Fitting an antibody to a STAS domain

The surface this antibody covers, on a STAS domain-containing protein from Terrabacteria group bacterium ANGP1, is a patchwork of helices and loops where acidic side chains lie beside hydrophobic ones. All structures and binding effects here come from computation, not experiment.

The target sequence: MMDPLAAVRVILKGDVVVASLEGEVDLSNARDIREDILGSIPNTATGLILDLTNTSYLDSQGIQVLLDVTELLGVRHQRIRLIVPKDALIRQVLSLTSLLSALALDQTMEDALANFQAADL

The starting antibody Fv: VH: QVQLVESGGGVVQPGRSLRLSCAASGFTFSSSHMHWVRQAPGKGLEWVAIIYASGSTTYYADSVKGRFTISRDNSKNTLHLQMNSLRAEDTAIYYCAREIRISFGEGDKSDSAVWGQGTTVTVSS VL: QSVLTQPPSVSEAPRQRVTISCSGSSSNFEKQLINWYQQFPGKAPKLLIYYNKFRSSGVSDRFSGSKSGTSASLAISGLQSEDEAYYYCAADIYFDPDRVFGGGTKLTVL

The two are predicted to dock like this:
Amino acid sequence: MMDPLAAVRVILKGDVVVASLEGEVDLSNARDIREDILGSIPNTATGLILDLTNTSYLDSQGIQVLLDVTELLGVRHQRIRLIVPKDALIRQVLSLTSLLSALALDQTMEDALANFQAADL
Amino acid sequence: QVQLVESGGGVVQPGRSLRLSCAASGFTFSSSHMHWVRQAPGKGLEWVAIIYASGSTTYYADSVKGRFTISRDNSKNTLHLQMNSLRAEDTAIYYCAREIRISFGEGDKSDSAVWGQGTTVTVSS
Amino acid sequence: QSVLTQPPSVSEAPRQRVTISCSGSSSNFEKQLINWYQQFPGKAPKLLIYYNKFRSSGVSDRFSGSKSGTSASLAISGLQSEDEAYYYCAADIYFDPDRVFGGGTKLTVL
Repeated sequence: MMDPLAAVRVILKGDVVVASLEGEVDLSNARDIREDILGSIPNTATGLILDLTNTSYLDSQGIQVLLDVTELLGVRHQRIRLIVPKDALIRQVLSLTSLLSALALDQTMEDALANFQAADL
Repeated sequence: QVQLVESGGGVVQPGRSLRLSCAASGFTFSSSHMHWVRQAPGKGLEWVAIIYASGSTTYYADSVKGRFTISRDNSKNTLHLQMNSLRAEDTAIYYCAREIRISFGEGDKSDSAVWGQGTTVTVSS
Repeated sequence: QSVLTQPPSVSEAPRQRVTISCSGSSSNFEKQLINWYQQFPGKAPKLLIYYNKFRSSGVSDRFSGSKSGTSASLAISGLQSEDEAYYYCAADIYFDPDRVFGGGTKLTVL
């Protein structure tokens, strides 16, 4: 049995959804990954922390999933923060659009949680 | 070095069939999504079909859907295009191409879309 | 249904700078990532620029890409006679298997 190209693992920290994306996102799985992320976020959640620490690759479809999720959460008045370590290989890809430059990036889960709570104030 | 070599082009009458092949070397073929793209004489580039790395999923341009079949043999590093019910408008140079995969490090091995030199198909009566 | 529109031709004198535009009809154009290909007569296309602005390996820094909300551009500085070719923009369609190419632009170096 072949392992999936990517997997989304979800936990709750209070009313914030933490989704961890492991592996590679490309045209072959981007739709499924989008549905997995969005399906994990109830309308009552304050928002999403999307952990890309173990995301090894994004193509143009993967980038557009991130933009699409960000836009949809904004319409639902839910916040999003992304965890991208300073040395992550995908960091150059995430710099490609002005929409991602408006997103809050954190290097660690601890920082993401702290900054998520600070935005509440 | 990455290389794609197409073969199987020729001159055929409308309504006939032709099978194109593409031999790949210099990269992990079984991990790459592959395309066919064509270019009619004096015209621009037109996407024809894609097959995913495993061979399980294929998609076609509307202009060829139902007539063309893309396939791959990962054990032989080959890509194929079966072209049935050929029409005059199918006359073109046919290229196989590797899907773009960006490299976030050094080197030029994975950030290039690699295209073969093409094989010519002429459909005329 | 997405269409990428390019001028059919551009021309400019040697050592000058030229830009080639690419505009999309889709409302999602702003989120699309644009690639650029160079094609000499009788040759296969060669990737120059991917994802709006990144040069493919081995491509001269005289070539640059940029994208704004309504169009993408390929710029070529220090024009040389060997730059005379066709140039195509291309995009992936979000959640659609189609790959879209512009109609191509013939660059003439005067």

Numbering runs sequentially along each chain. Antibody residues are marked VH or VL, and unmarked residues belong to the target. At the start, VH meets the loops around Leu27 and Tyr57, while VL lies mostly against helices. Each variant is built on the current lead, the best design so far, and compared with it.

What does VL p.Lys53Ile do in CDR-L2? Predicted affinity rises, and this variant becomes the current lead. Lysine rests against Leu96, while isoleucine reaches Gln92 too, and its nonpolar side chain may suit this partly hydrophobic helix. The antibody also shifts: VH loses some contact with Leu27, but VH Ile102 gains a backbone hydrogen bond with Leu58, so the benefit need not be local.

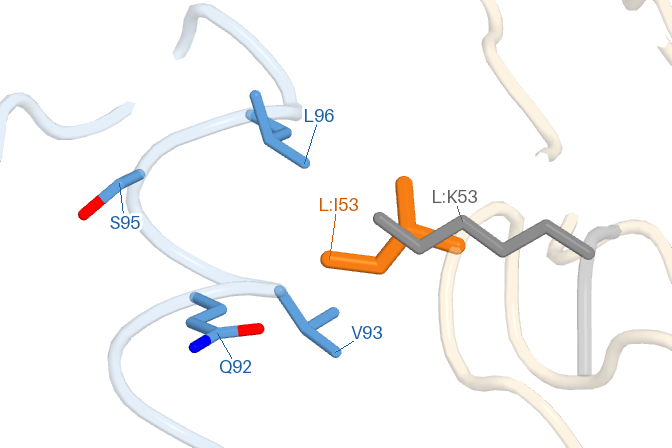
VL p.Lys53Ile, with the old side chain in gray, the new one in orange, and target residues including Gln92 and Leu96 in blue. These views use one predicted model apiece and draw its polar contacts as dashes; some don't hold up in repeat predictions, and the text doesn't count them.

How does VH p.Phe104Tyr + VL p.Gln32Ser fare? It comes out behind in the prediction. In CDR-H3, phenylalanine nestles against Thr55 through Leu58, Pro85 and Ile90, pairing its backbone with Ser56. Tyrosine hydrogen-bonds to the Leu52 backbone but gives up that pairing and the contacts with Tyr57 and Leu58, plausibly a poor trade. VL position 32 only grazes Gln64 either way, though neighboring VL Lys31 loses its salt bridge to Glu71.

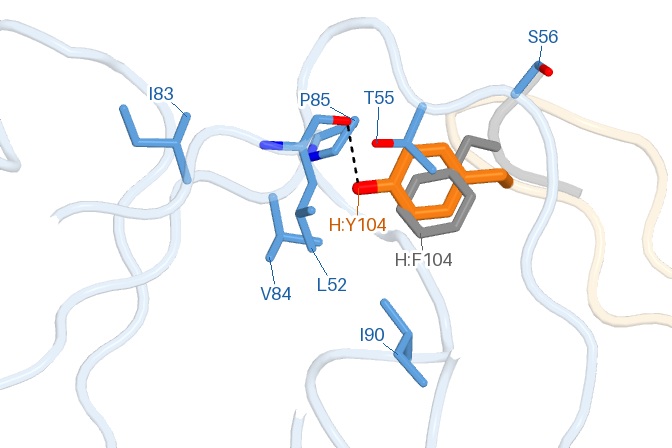
VH p.Phe104Tyr among target Leu52, Thr55, Ser56 and Ile90.

What about VH p.Arg101Met + VL p.Gln32Lys? The calculation disfavors it. Methionine keeps the CDR-H3 arginine's contact with Tyr57 but loses its salt bridge to Glu24 and its contact with Asp59. The new lysine, like the glutamine before it, hardly reaches Gln64 and seems to offer little in return.

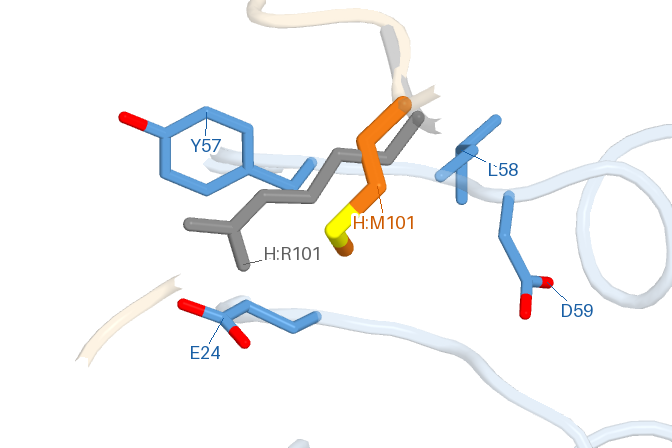
VH p.Arg101Met beside target Glu24, Tyr57 and Asp59.

What follows from VH p.Ile102Trp + VL p.Leu33Lys? Predicted affinity falls sharply. In the current lead, the isoleucine pairs with the Leu58 backbone, and the CDR-L1 leucine lies against Ser60, Ile63 and Gln64. Added bulk or a buried charge could disrupt that fit, but the variant cannot be placed reliably, so its contacts are unknown.

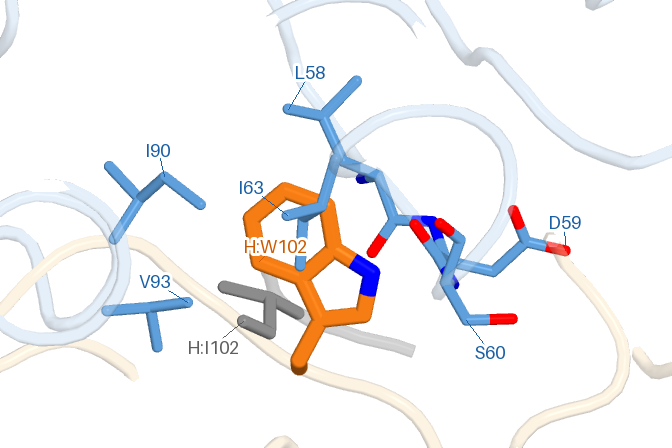
VH p.Ile102Trp laid onto the earlier design's pose, near target Leu58, Ile63, Ile90 and Val93.

Where does VH p.Tyr52Gly + VH p.Phe104Tyr land? It is a poorer predicted binder. Glycine has no side chain to replace the CDR-H2 ring lying on Leu27 and Ser28. VH Tyr104 holds only Thr55 and Ile90, and the backbone bonds to Ser56 and Leu58 both disappear. Either swap could be responsible.

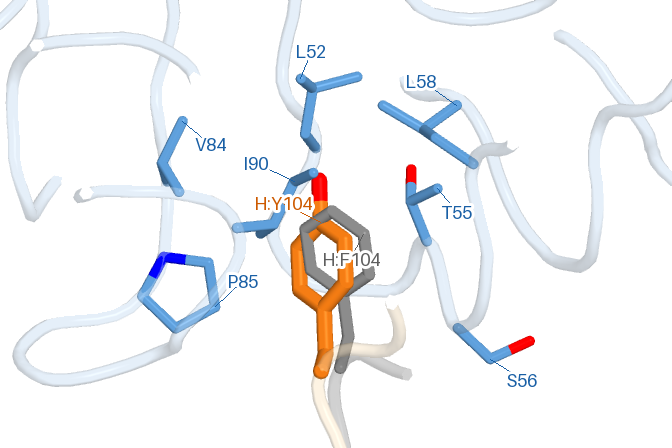
VH p.Phe104Tyr with target Thr55, Ser56, Leu58 and Ile90.

What happens with VL p.Leu33Val + VL p.Asp92Leu? The pair is computed to be strongly unfavorable. Valine shortens a side chain that touches Ser60, Ile63 and Gln64, and leucine cannot supply the CDR-L3 aspartate's hydrogen bond to Ser60. With no dependable pose for the variant, a spoiled fit around Ser60 is only an inference.

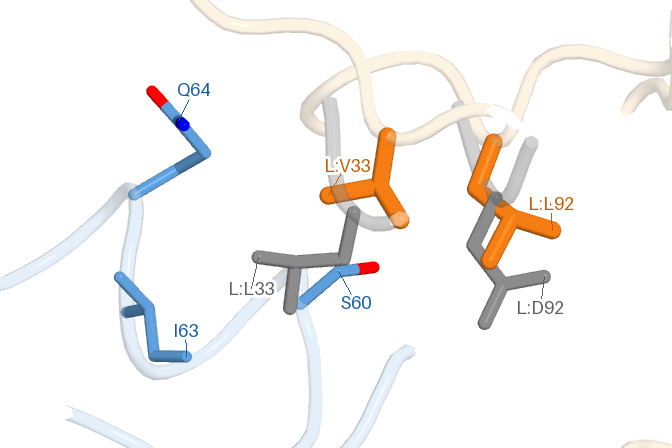
VL p.Leu33Val + VL p.Asp92Leu near target Ser60, Ile63 and Gln64.

How does VH p.Phe104Leu + VL p.Lys31Arg compare? It comes out ahead in the prediction, and both swaps carry forward. Leucine preserves the Ser56 backbone bond and much of the ring's packing, adding Leu52 while leaving Pro85. In CDR-L1, arginine keeps lysine's salt bridge to Glu71, turns the one with Asp68 into a packing contact and adds Leu67. Either side chain may fit more snugly, but their contributions cannot be separated.

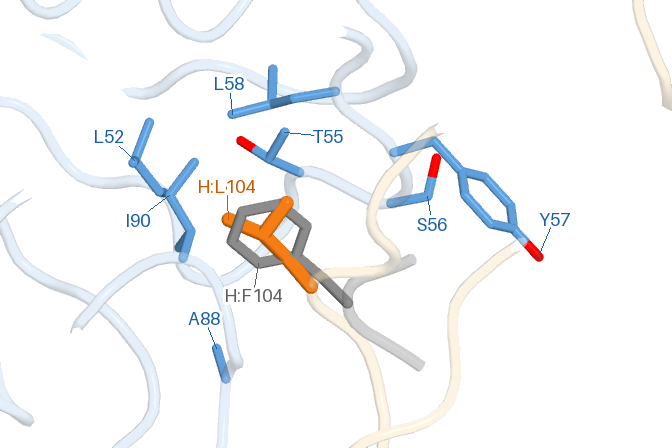
VH p.Phe104Leu among target Leu52, Thr55, Tyr57, Leu58 and Ile90.

What is the effect of VH p.Tyr52Trp + VH p.Glu99His? Predicted affinity is about level, so the current lead stays. Tryptophan retains Leu27 and Ser28 but loses Asp26. In CDR-H3, histidine hydrogen-bonds to Asp59, where glutamate puts two negative charges close together. That looks helpful, yet any benefit is apparently small or offset.

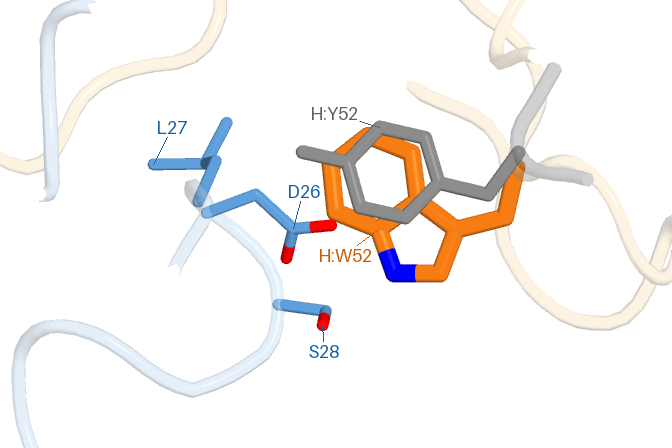
VH p.Tyr52Trp beside target Asp26, Leu27 and Ser28.

And VH p.Glu99His + VL p.Phe54Leu? This pair is favored by the calculation and joins the current lead. Histidine again replaces a likely repulsion with a hydrogen bond to Asp59. In CDR-L2, leucine covers Leu89, Gln92 and Val93, just as phenylalanine does. Charge relief is an appealing explanation, but histidine is never tested alone, and its result varies with its partner.

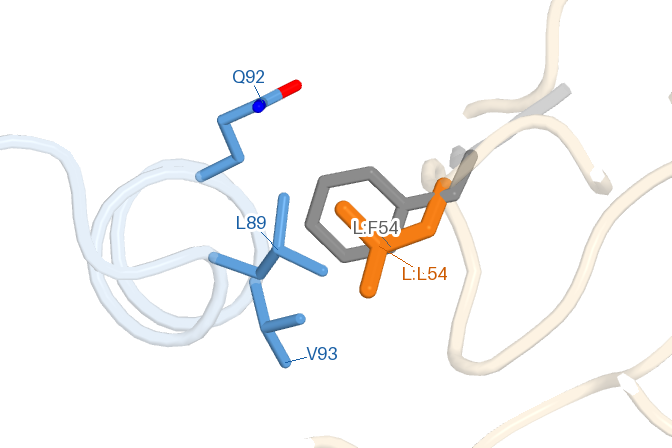
VL p.Phe54Leu against target Leu89, Gln92 and Val93.

What comes of VH p.Ser103Pro + VL p.Arg31Lys? The prediction hardly moves, and neither swap is kept. Proline touches Tyr57 as the CDR-H3 serine does, while lysine matches arginine's packing and its Glu71 salt bridge. Either positive residue seems able to serve there.

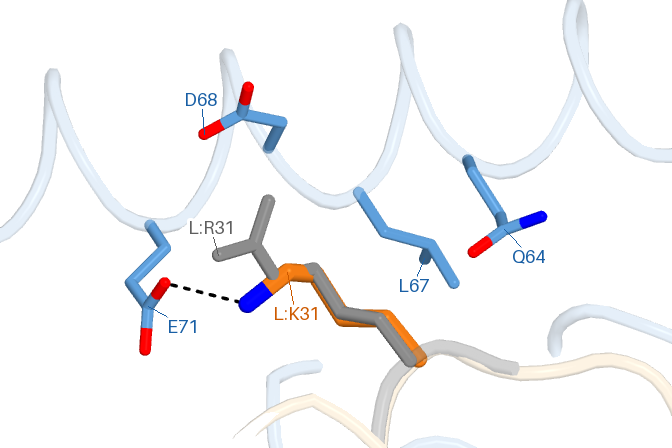
VL p.Arg31Lys near target Leu67, Asp68 and Glu71.

How does VH p.Glu106Lys play out? Predicted affinity is essentially unchanged, and the current lead stands. Neither residue makes a lasting target contact from this CDR-H3 position, which probably explains why reversing the charge matters so little.

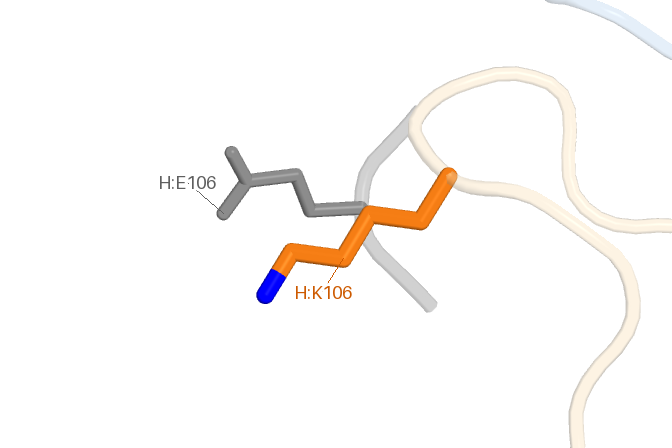
VH p.Glu106Lys, with no target residue close enough to draw.

What does VL p.Ile53Met + VL p.Phe95Ile bring? It is a far poorer predicted binder. Methionine keeps Leu96 but leaves Gln92 and Val93 for Thr97 and Ser98. In CDR-L3, isoleucine preserves the backbone hydrogen bonds to Arg31 and Gln61 but loses the ring's contacts with Ala30, Arg34 and Val65. The antibody shifts and the Leu58 backbone pairing breaks, suggesting that the damage spreads beyond the swapped sites.

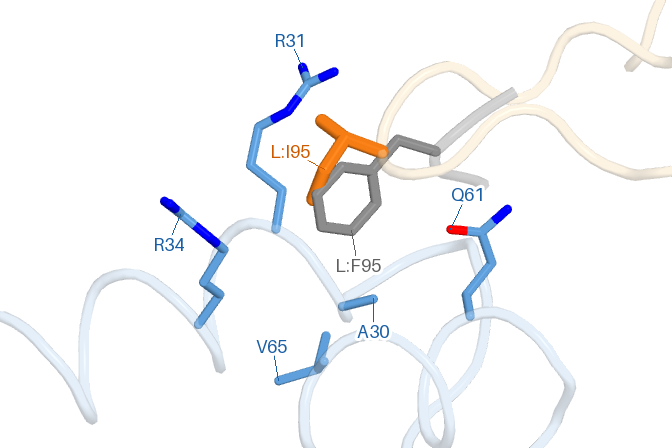
VL p.Phe95Ile among target Ala30, Arg31, Arg34, Gln61 and Val65.

How about VH p.His99Glu + VH p.Leu104Tyr? Predicted affinity falls. Glutamate gives up the hydrogen bond to Asp59 and restores the like-charge pairing. Tyrosine keeps the Ser56 backbone bond and reaches Pro85, Ala88 and Ile90, but loses Leu52 and Tyr57. Both changes could contribute.

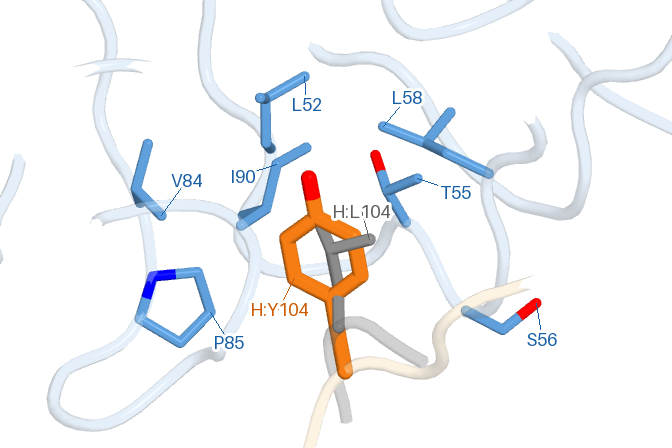
VH p.Leu104Tyr with target Thr55, Ser56, Leu58, Pro85 and Ile90.

Where does VH p.Arg101Ile + VL p.Phe95Leu stand? It roughly ties in the prediction and is not adopted. Isoleucine keeps Tyr57 but forfeits the Glu24 salt bridge, and leucine keeps Ala30, Arg31 and the backbone bonds while losing Arg34 and Val65. New hydrogen bonds from VH Tyr52 to Ser28 and VL Asp96 to Gln61 may compensate, though the contacts do not fully explain the tie.

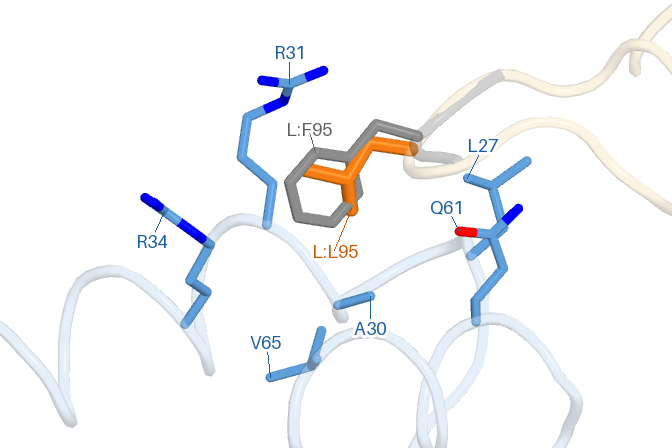
VL p.Phe95Leu near target Ala30, Arg31, Arg34 and Gln61.

The best design overall carries VH p.Glu99His + VH p.Phe104Leu + VL p.Lys31Arg + VL p.Lys53Ile + VL p.Phe54Leu. It is a far better predicted binder than the start, with a confidently modelled interface.

Its sequence: VH: QVQLVESGGGVVQPGRSLRLSCAASGFTFSSSHMHWVRQAPGKGLEWVAIIYASGSTTYYADSVKGRFTISRDNSKNTLHLQMNSLRAEDTAIYYCARHIRISLGEGDKSDSAVWGQGTTVTVSS VL: QSVLTQPPSVSEAPRQRVTISCSGSSSNFERQLINWYQQFPGKAPKLLIYYNILRSSGVSDRFSGSKSGTSASLAISGLQSEDEAYYYCAADIYFDPDRVFGGGTKLTVL

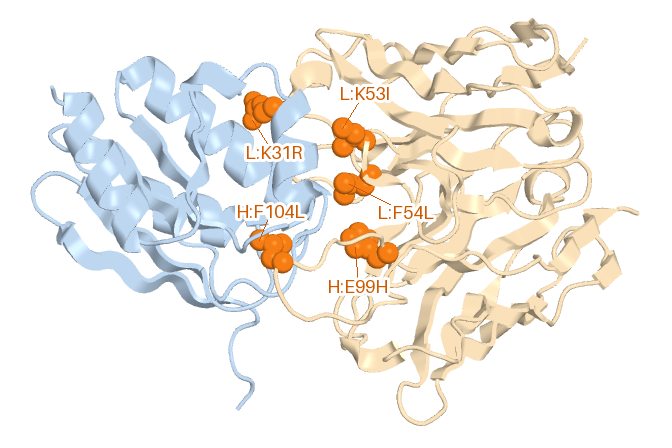
The whole final complex, with the target pale blue, the antibody pale orange and the side chains that differ from the start as orange spheres.

So what does this target want from a binder? The predictions favor a CDR-H3 that pairs its backbone with Ser56 and Leu58, using aliphatic residues at VH 102 and 104, and offers Asp59 a hydrogen-bond partner at VH 99. Along the helices, they favor nonpolar side chains at VL 53 and 54 and a positive charge at VL 31 facing Glu71. VL Leu33 and VL Asp92 meet Ser60, VL Tyr94 bonds to Asp68, and VL Phe95 lies across Arg31 and Val65. Of the retained swaps, only VL p.Lys53Ile shows its predicted benefit alone.

The predictions disfavor variants with tyrosine at VH 104, tryptophan at VH 102, glycine at VH 52, altered side chains around Ser60, or methionine at VL 53 together with isoleucine at VL 95, though every warning comes from paired swaps. There is some latitude too: VH 106 accepts either charge, and the Glu24 salt bridge appears dispensable in at least one setting.